Student: What is the target?

Tutor: Ribonuclease T1, an RNA-cleaving enzyme from Sordariales fungi.

Student: I have its sequence: MMKLLLGLAAHASTLSVFASPHPSQASTAAGDNITPSNWTCGTHAYASWETSQAASLGYSLLQSSEYNGNYPHEFLNREGFNFDTDPPYYEYPILPGSSYTGGSPGPDRVIFDIDGILDGLITHTGASGNDFVACTEKTITVA

And our starting 65-residue minibinder: SLREYYVSLAQTPEAILAVMRILQAMKRRNARLGSAPPGELTTEELDELMDYLWAKYERQQREAQ

Predicted complex (target, then binder):
């Protein structure tokens, strides 16, 4: 599979469709699947499905140059969060139990890279002014 | 069980997305009420089920490539 950023369907054969990104391609170096995580931003708890859907929607909009409200847009990472992927980064709102489709974005964001790989969650909750702090990640333990 | 019922409905990508919308509405209801009504899936059960269904959806999308 040749990944060329041509602005076309990226998985042509090699072809890709833009119905959703490839969230399970998180570990290209290891070829391993992403371990699911729960996240807490202030009092908002997010299940793995919520974070994956928010990142997928934000990435789909990025690829089609479309927006819900002012999102997605580039996140410059001036706070210096340690993400596993290289910039550029993008932010998209995440809401408890539903997808952001416009209106108030709330305090919480998913951050993803140019390939749609989730880097983490950040929030205004507990931060000064318009700053962000990192949300708390908890890897899901299978019972 | 309610879990098995929803899983049985969610076999194709389109059905998974439709079931996910129903379960998400239930999660929002539980949040408004502070708990699940008697006989309904709890928020924890809803999240486990939706994690399972979303992973299934993603696998089906990869296999369709």
């Amino acid at each position: 599979m040749m990944k060329l950023l041509l602005g076309l369907a990226a998985h042509a054969s090699t072809l890709s469709v833009f119905a959703s990104p490839h969230p399970s391609q998180a570990s290209t170096a290891a070829g391993d699947n992403i371990t699911p995580s729960n996240w807490t931003c202030g009092t908002h708890a997010y299940a793995s499905w919520e974070t994956s859907q928010a990142a997928s929607l934000g990435y789909s909009l990025l690829q089609s140059s479309e927006y819900n409200g002012n999102y997605p847009h580039e996140f410059l990472n001036r706070e210096g969060f340690n993400f596993d992927t290289d910039p550029p980064y993008y932010e998209y709102p995440i809401l408890p139990g539903s997808s952001y489709t416009g209106g108030s974005p709330g305090p919480d964001r998913v951050i993803f890279d140019i390939d749609g790989i989730l880097d983490g969650l950040i929030t205004h909750t507990g931060a000064s002014g318009n700053d962000f702090v990192a949300c708390t990640e908890k890897t899901i333990t299978v019972a | 069980s309610l879990r098995e019922y929803y899983v049985s409905l969610a076999q194709t990508p389109e059905a998974i997305l439709a079931v996910m919308r129903i379960l998400q509405a239930m999660k929002r209801r539980n949040a408004r009420l502070g708990s699940a009504p008697p006989g309904e899936l709890t928020t924890e059960e809803l999240d486990e089920l939706m994690d399972y269904l979303w992973a299934k959806y993603e696998r089906q999308q990869r296999e369709a490539q």

Where does it sit?

Tutor: Against the target helix bearing W49, E50, S52 and Q53, and nearby loop residues A47 and G97. The binder's second and third helices supply the contacts. All structures and binding outcomes here are computer predictions, not measurements. Each mutant is compared with the incumbent, the best design so far.

Student: What does the binder mutation Q61->S do?

Tutor: Q61, on helix 3, has no steady target contact. The change is predicted to be tolerated, but the incumbent stays. Serine only grazes target L8, probably too little to matter.

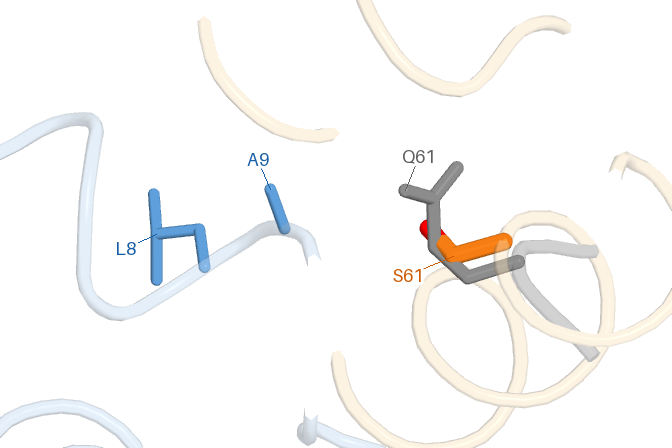
Q61->S near target L8 and A9, with the old side chain gray, the new orange and target residues blue. Throughout, dashed lines are the polar contacts of just the one model drawn; the description keeps to bonds found in a majority of the models.

Student: And E58->Y?

Tutor: E58, on helix 3, rests against target P23. Computed binding goes down. Tyrosine finds no lasting partner, so its ring may fit poorly here.

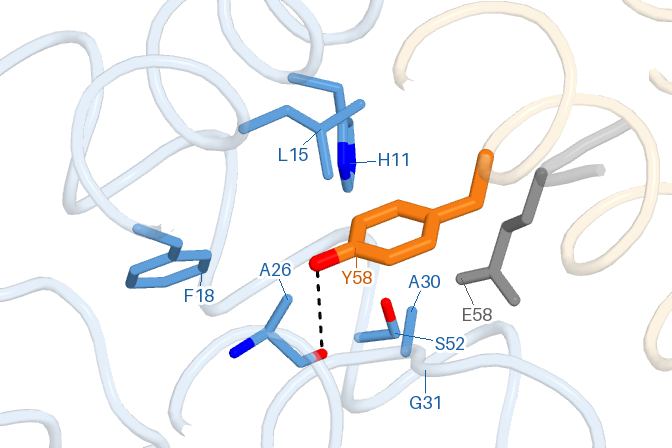
E58->Y with target residues including F18 and S52.

Student: What about R28->S, Y57->T and R62->F together?

Tutor: R28, on helix 2, hydrogen-bonds to target G97's backbone. On helix 3, Y57 brushes target S20 and R62 has no steady contact. The predicted loss is large, with no reliable placement. Serine may be too short to reach G97, but any of the three could be responsible.

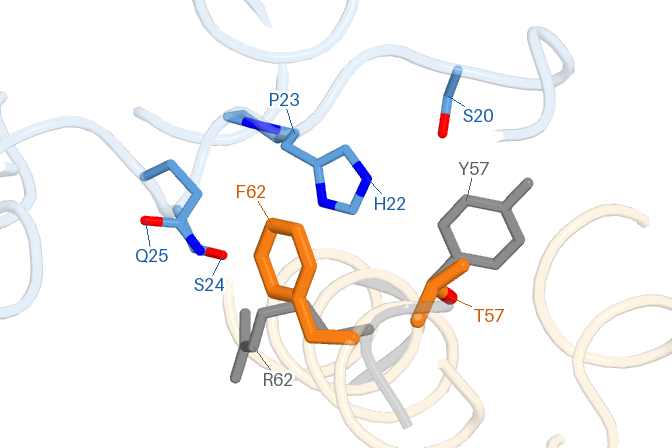
R62->F and Y57->T, overlaid near target S20, H22 and P23.

Student: How about P13->D, R21->Q, L33->N and E58->M?

Tutor: The first three, on helix 2, lack steady target contacts; E58 meets target P23. This mutant is predicted to bind more tightly and becomes the incumbent. Only M58 reaches the target, lightly touching S52 and S56. A flexible, uncharged chain may suit that spot, though the credit cannot be divided.

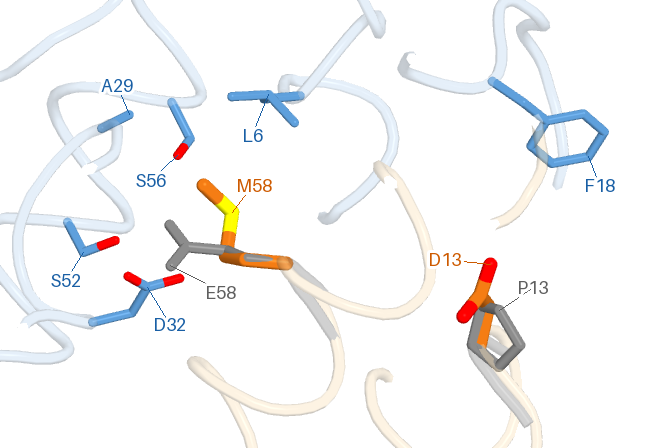
E58->M and P13->D with target residues including S52 and S56.

Student: What happens with Q65->Y?

Tutor: Q65, the last residue, has no stable target contact. The mutant is a much poorer predicted binder. Tyrosine makes none either; the pose shifts, but contacts don't explain the loss.

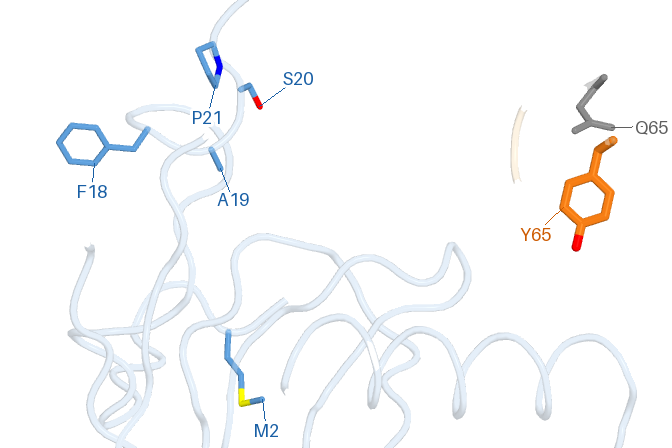
Q65->Y near target F18, A19 and S20.

Student: And E14->L, Q24->R, R59->H and R62->F?

Tutor: On helix 2, E14 grazes target S13 and Q24 lies against target W49. R59 and R62 have no steady partners. Computed binding drops sharply. R24 still meets W49, while the others make no lasting contact. Arginine might repel the binder's nearby K27 and R28, but no mutation is isolated.

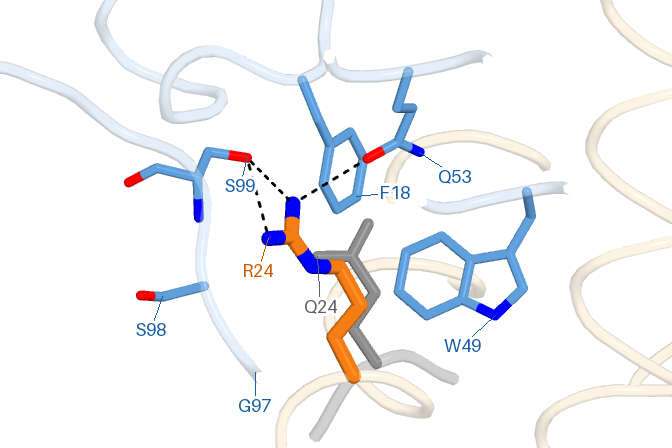
Q24->R near target W49, G97 and S98.

Student: What does Q61->N give?

Tutor: Q61 still lacks a steady partner, and the result is a predicted loss. Asparagine just brushes target A19. It favors helices less than glutamine, but so does the tolerated serine, leaving the cause unclear.

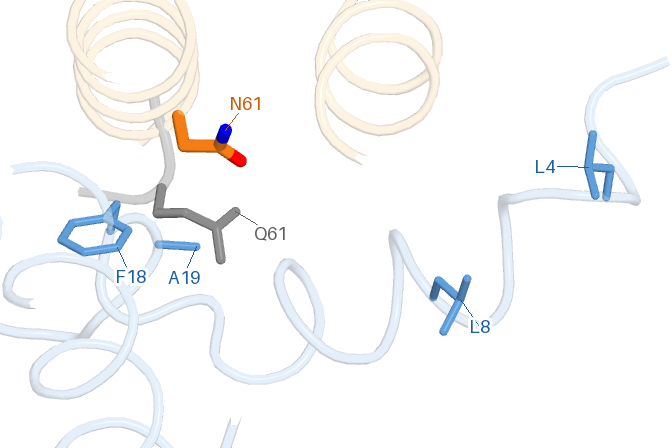
Q61->N near target F18 and A19.

Student: And D51->F?

Tutor: D51, on helix 3, sits against target S48 and W49 and hydrogen-bonds to W49's backbone. The mutation is predicted to be very damaging. The binder repositions, with phenylalanine against target S48 and V142. The ring cannot supply that hydrogen bond, a likely anchor.

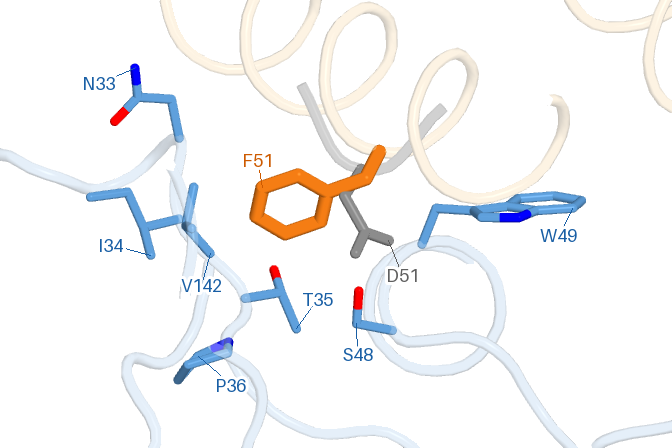
D51->F near target S48, W49 and V142.

Student: What about Q24->N, D51->E and W54->H?

Tutor: All three touch target W49. D51 bonds to its backbone, while W54, on helix 3, also covers target S52 and Q53, hydrogen-bonding to S52. This mutant is predicted to bind more weakly. In a different pose, N24 meets target I117 and L118, E51 grazes target Y59 and Q63, and H54 contacts target S56, Y59 and G116. The new contacts, hydrogen bonds included, apparently cannot replace the grip on W49.

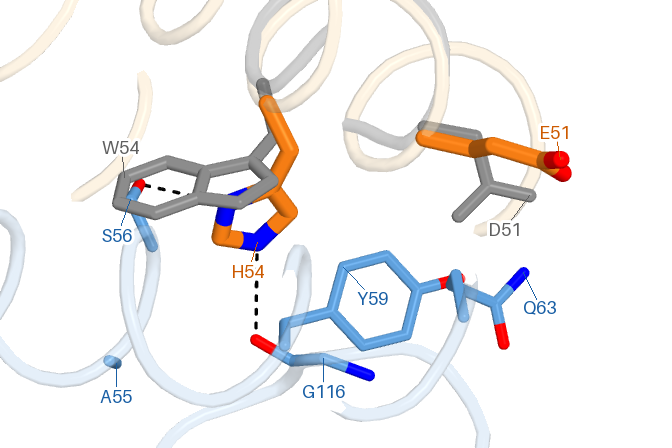
W54->H and D51->E near target S56, Y59, Q63 and G116.

Student: How do L17->A, M50->L, W54->F and E63->Q fare?

Tutor: L17, on helix 2, skims target L8 and A9. M50, on helix 3, presses on target W49, W54 spans target W49, S52 and Q53, and E63 has no steady contact. Computed binding falls steeply, and no dependable pose emerges. Phenylalanine is smaller than tryptophan and lacks its hydrogen-bonding NH, which may contribute.

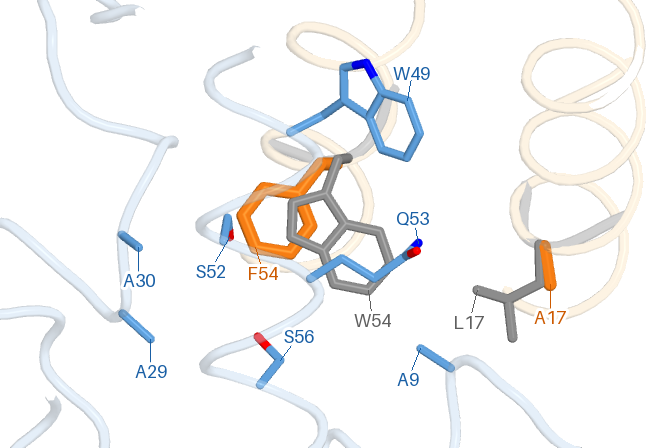
W54->F and L17->A, overlaid near target A9, W49, S52 and Q53.

Student: And D47->Y?

Tutor: D47, on helix 3, touches target A47 and hydrogen-bonds to target W49, close to the similarly charged target E50. The predicted loss is large, and the binder's placement becomes uncertain. Aspartate's compact fit and hydrogen bond probably outweigh any repulsion.

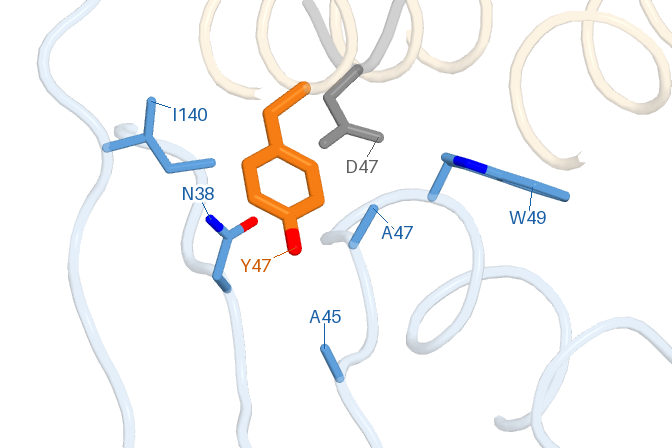
D47->Y near target A45, A47, W49 and I140.

Student: What if Q24->I, D47->Y, Q61->E and E63->Q come together?

Tutor: Q24 and D47 contact target W49, D47 also meeting target A47; Q61 and E63 have no steady partners. The mutant is a far poorer predicted binder, without a trustworthy pose. D47->Y does that alone, so we learn little about the others.

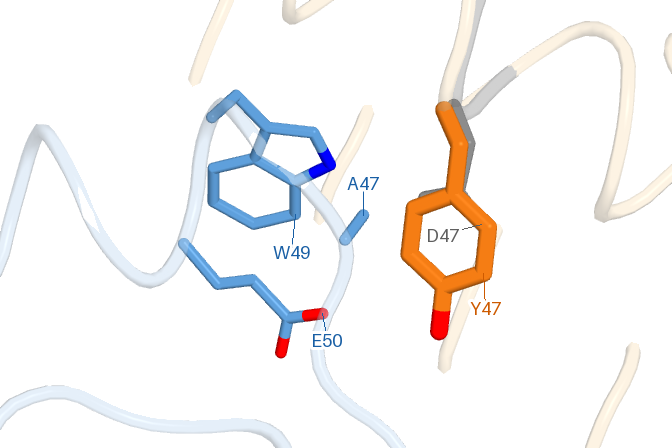
D47->Y, overlaid near target A47, W49 and E50.

Student: And L49->V, Q60->R and Q61->R?

Tutor: None of these helix 3 residues holds a target contact. The combination is predicted to be advantageous and becomes the incumbent. The pose changes, yet the new residues make no steady contact either. Added positive charge might complement this acidic target, but contacts don't explain the gain.

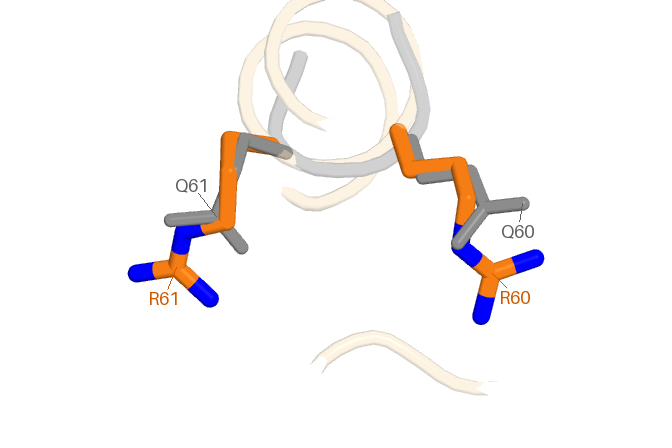
Q61->R and Q60->R, with no target residue near enough to draw.

Student: What does Q24->M do?

Tutor: Q24 leans on target W49. Computed binding goes up, making this the incumbent. Methionine keeps W49 and adds target S98, while binder R28 gains a hydrogen bond to S98. A flexible, nonpolar chain probably fits the tryptophan better and helps settle helix 2 against that loop.

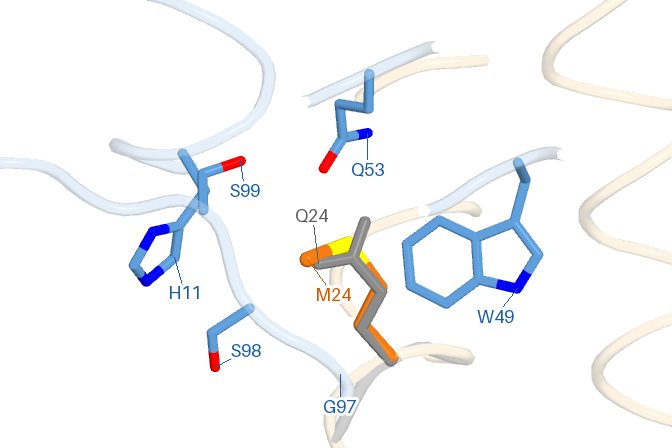
Q24->M near target W49, G97 and S98.

Student: How about Y57->L?

Tutor: Y57 has no steady target contact in this incumbent. The mutant is predicted to bind much more weakly. Leucine has none either, although binder L17 and M24 now meet target F18, and D51 settles against target W49. Those contacts don't explain the loss; perhaps tyrosine supports the binder's own fold.

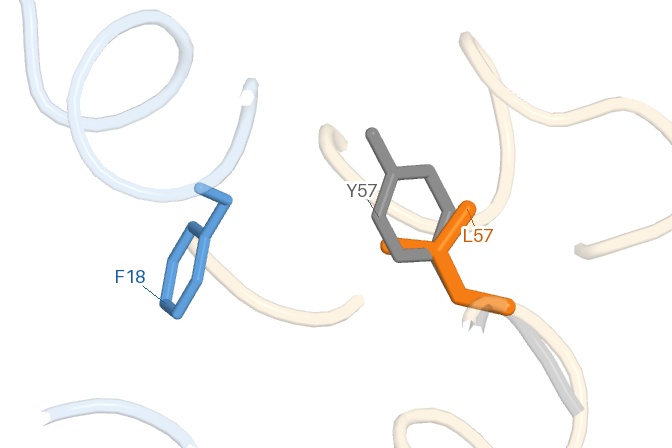
Y57->L near target F18.

Student: And D51->S?

Tutor: D51 hydrogen-bonds to target W49's backbone. The change is predicted to be severely damaging, leaving no credible pose. With both small serine and bulky phenylalanine faring badly, the carboxylate and its reach probably matter.

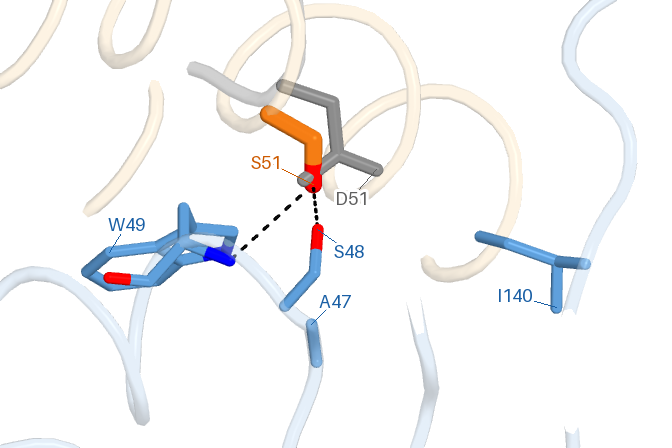
D51->S near target A47, S48 and W49.

Student: What about M58->L?

Tutor: M58 rests on target S56. Computed binding is essentially unchanged, so the incumbent keeps methionine. Leucine skims target S52, and binder D51 adds contact with target W49. Either medium-sized nonpolar chain seems acceptable.

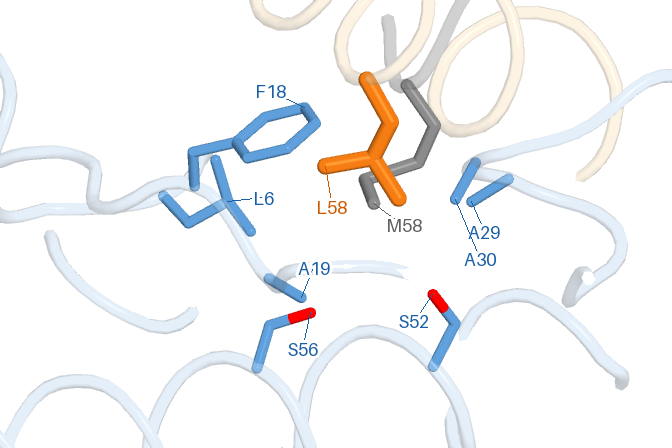
M58->L with target residues including S52 and S56.

Student: Which design is best overall?

Tutor: The one carrying P13->D, R21->Q, Q24->M, L33->N, L49->V, E58->M, Q60->R and Q61->R. It is a far better predicted binder than the start, with a confidently modelled interface.

Its sequence: SLREYYVSLAQTDEAILAVMQILMAMKRRNARNGSAPPGELTTEELDEVMDYLWAKYMRRRREAQ

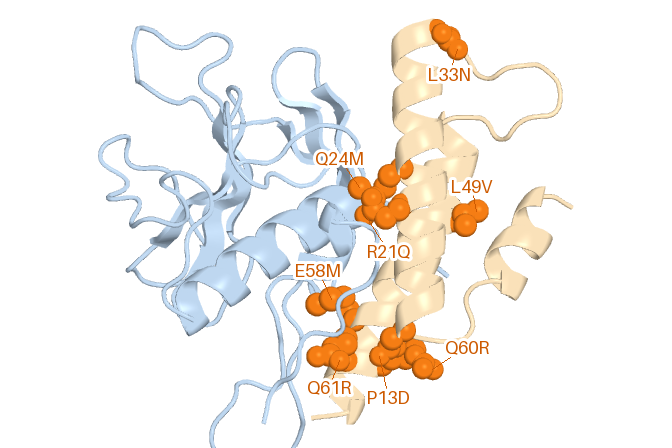
The final complex, with the target pale blue, the binder pale orange and side chains differing from the start as orange spheres.

Student: So what does this target want?

Tutor: The predictions favor surrounding target W49 with nonpolar side chains: binder M20, M24, M50 and W54, the last also reaching target S52 and Q53. They favor aspartates at binder 47 and 51, hydrogen-bonding to W49, and methionine or leucine at 58. Binder K27 forms a salt bridge with target E50, and R28 hydrogen-bonds to target G97 and S98. Support varies: M20 and K27 are never mutated, and R28, M50 and W54 change only in combinations.

The predictions disfavor tyrosine at binder 47 or 58, phenylalanine or serine at 51, and asparagine at 61. They also warn against assuming that residues without target contacts are free to change, since Y57->L and Q65->Y each bring a large predicted loss.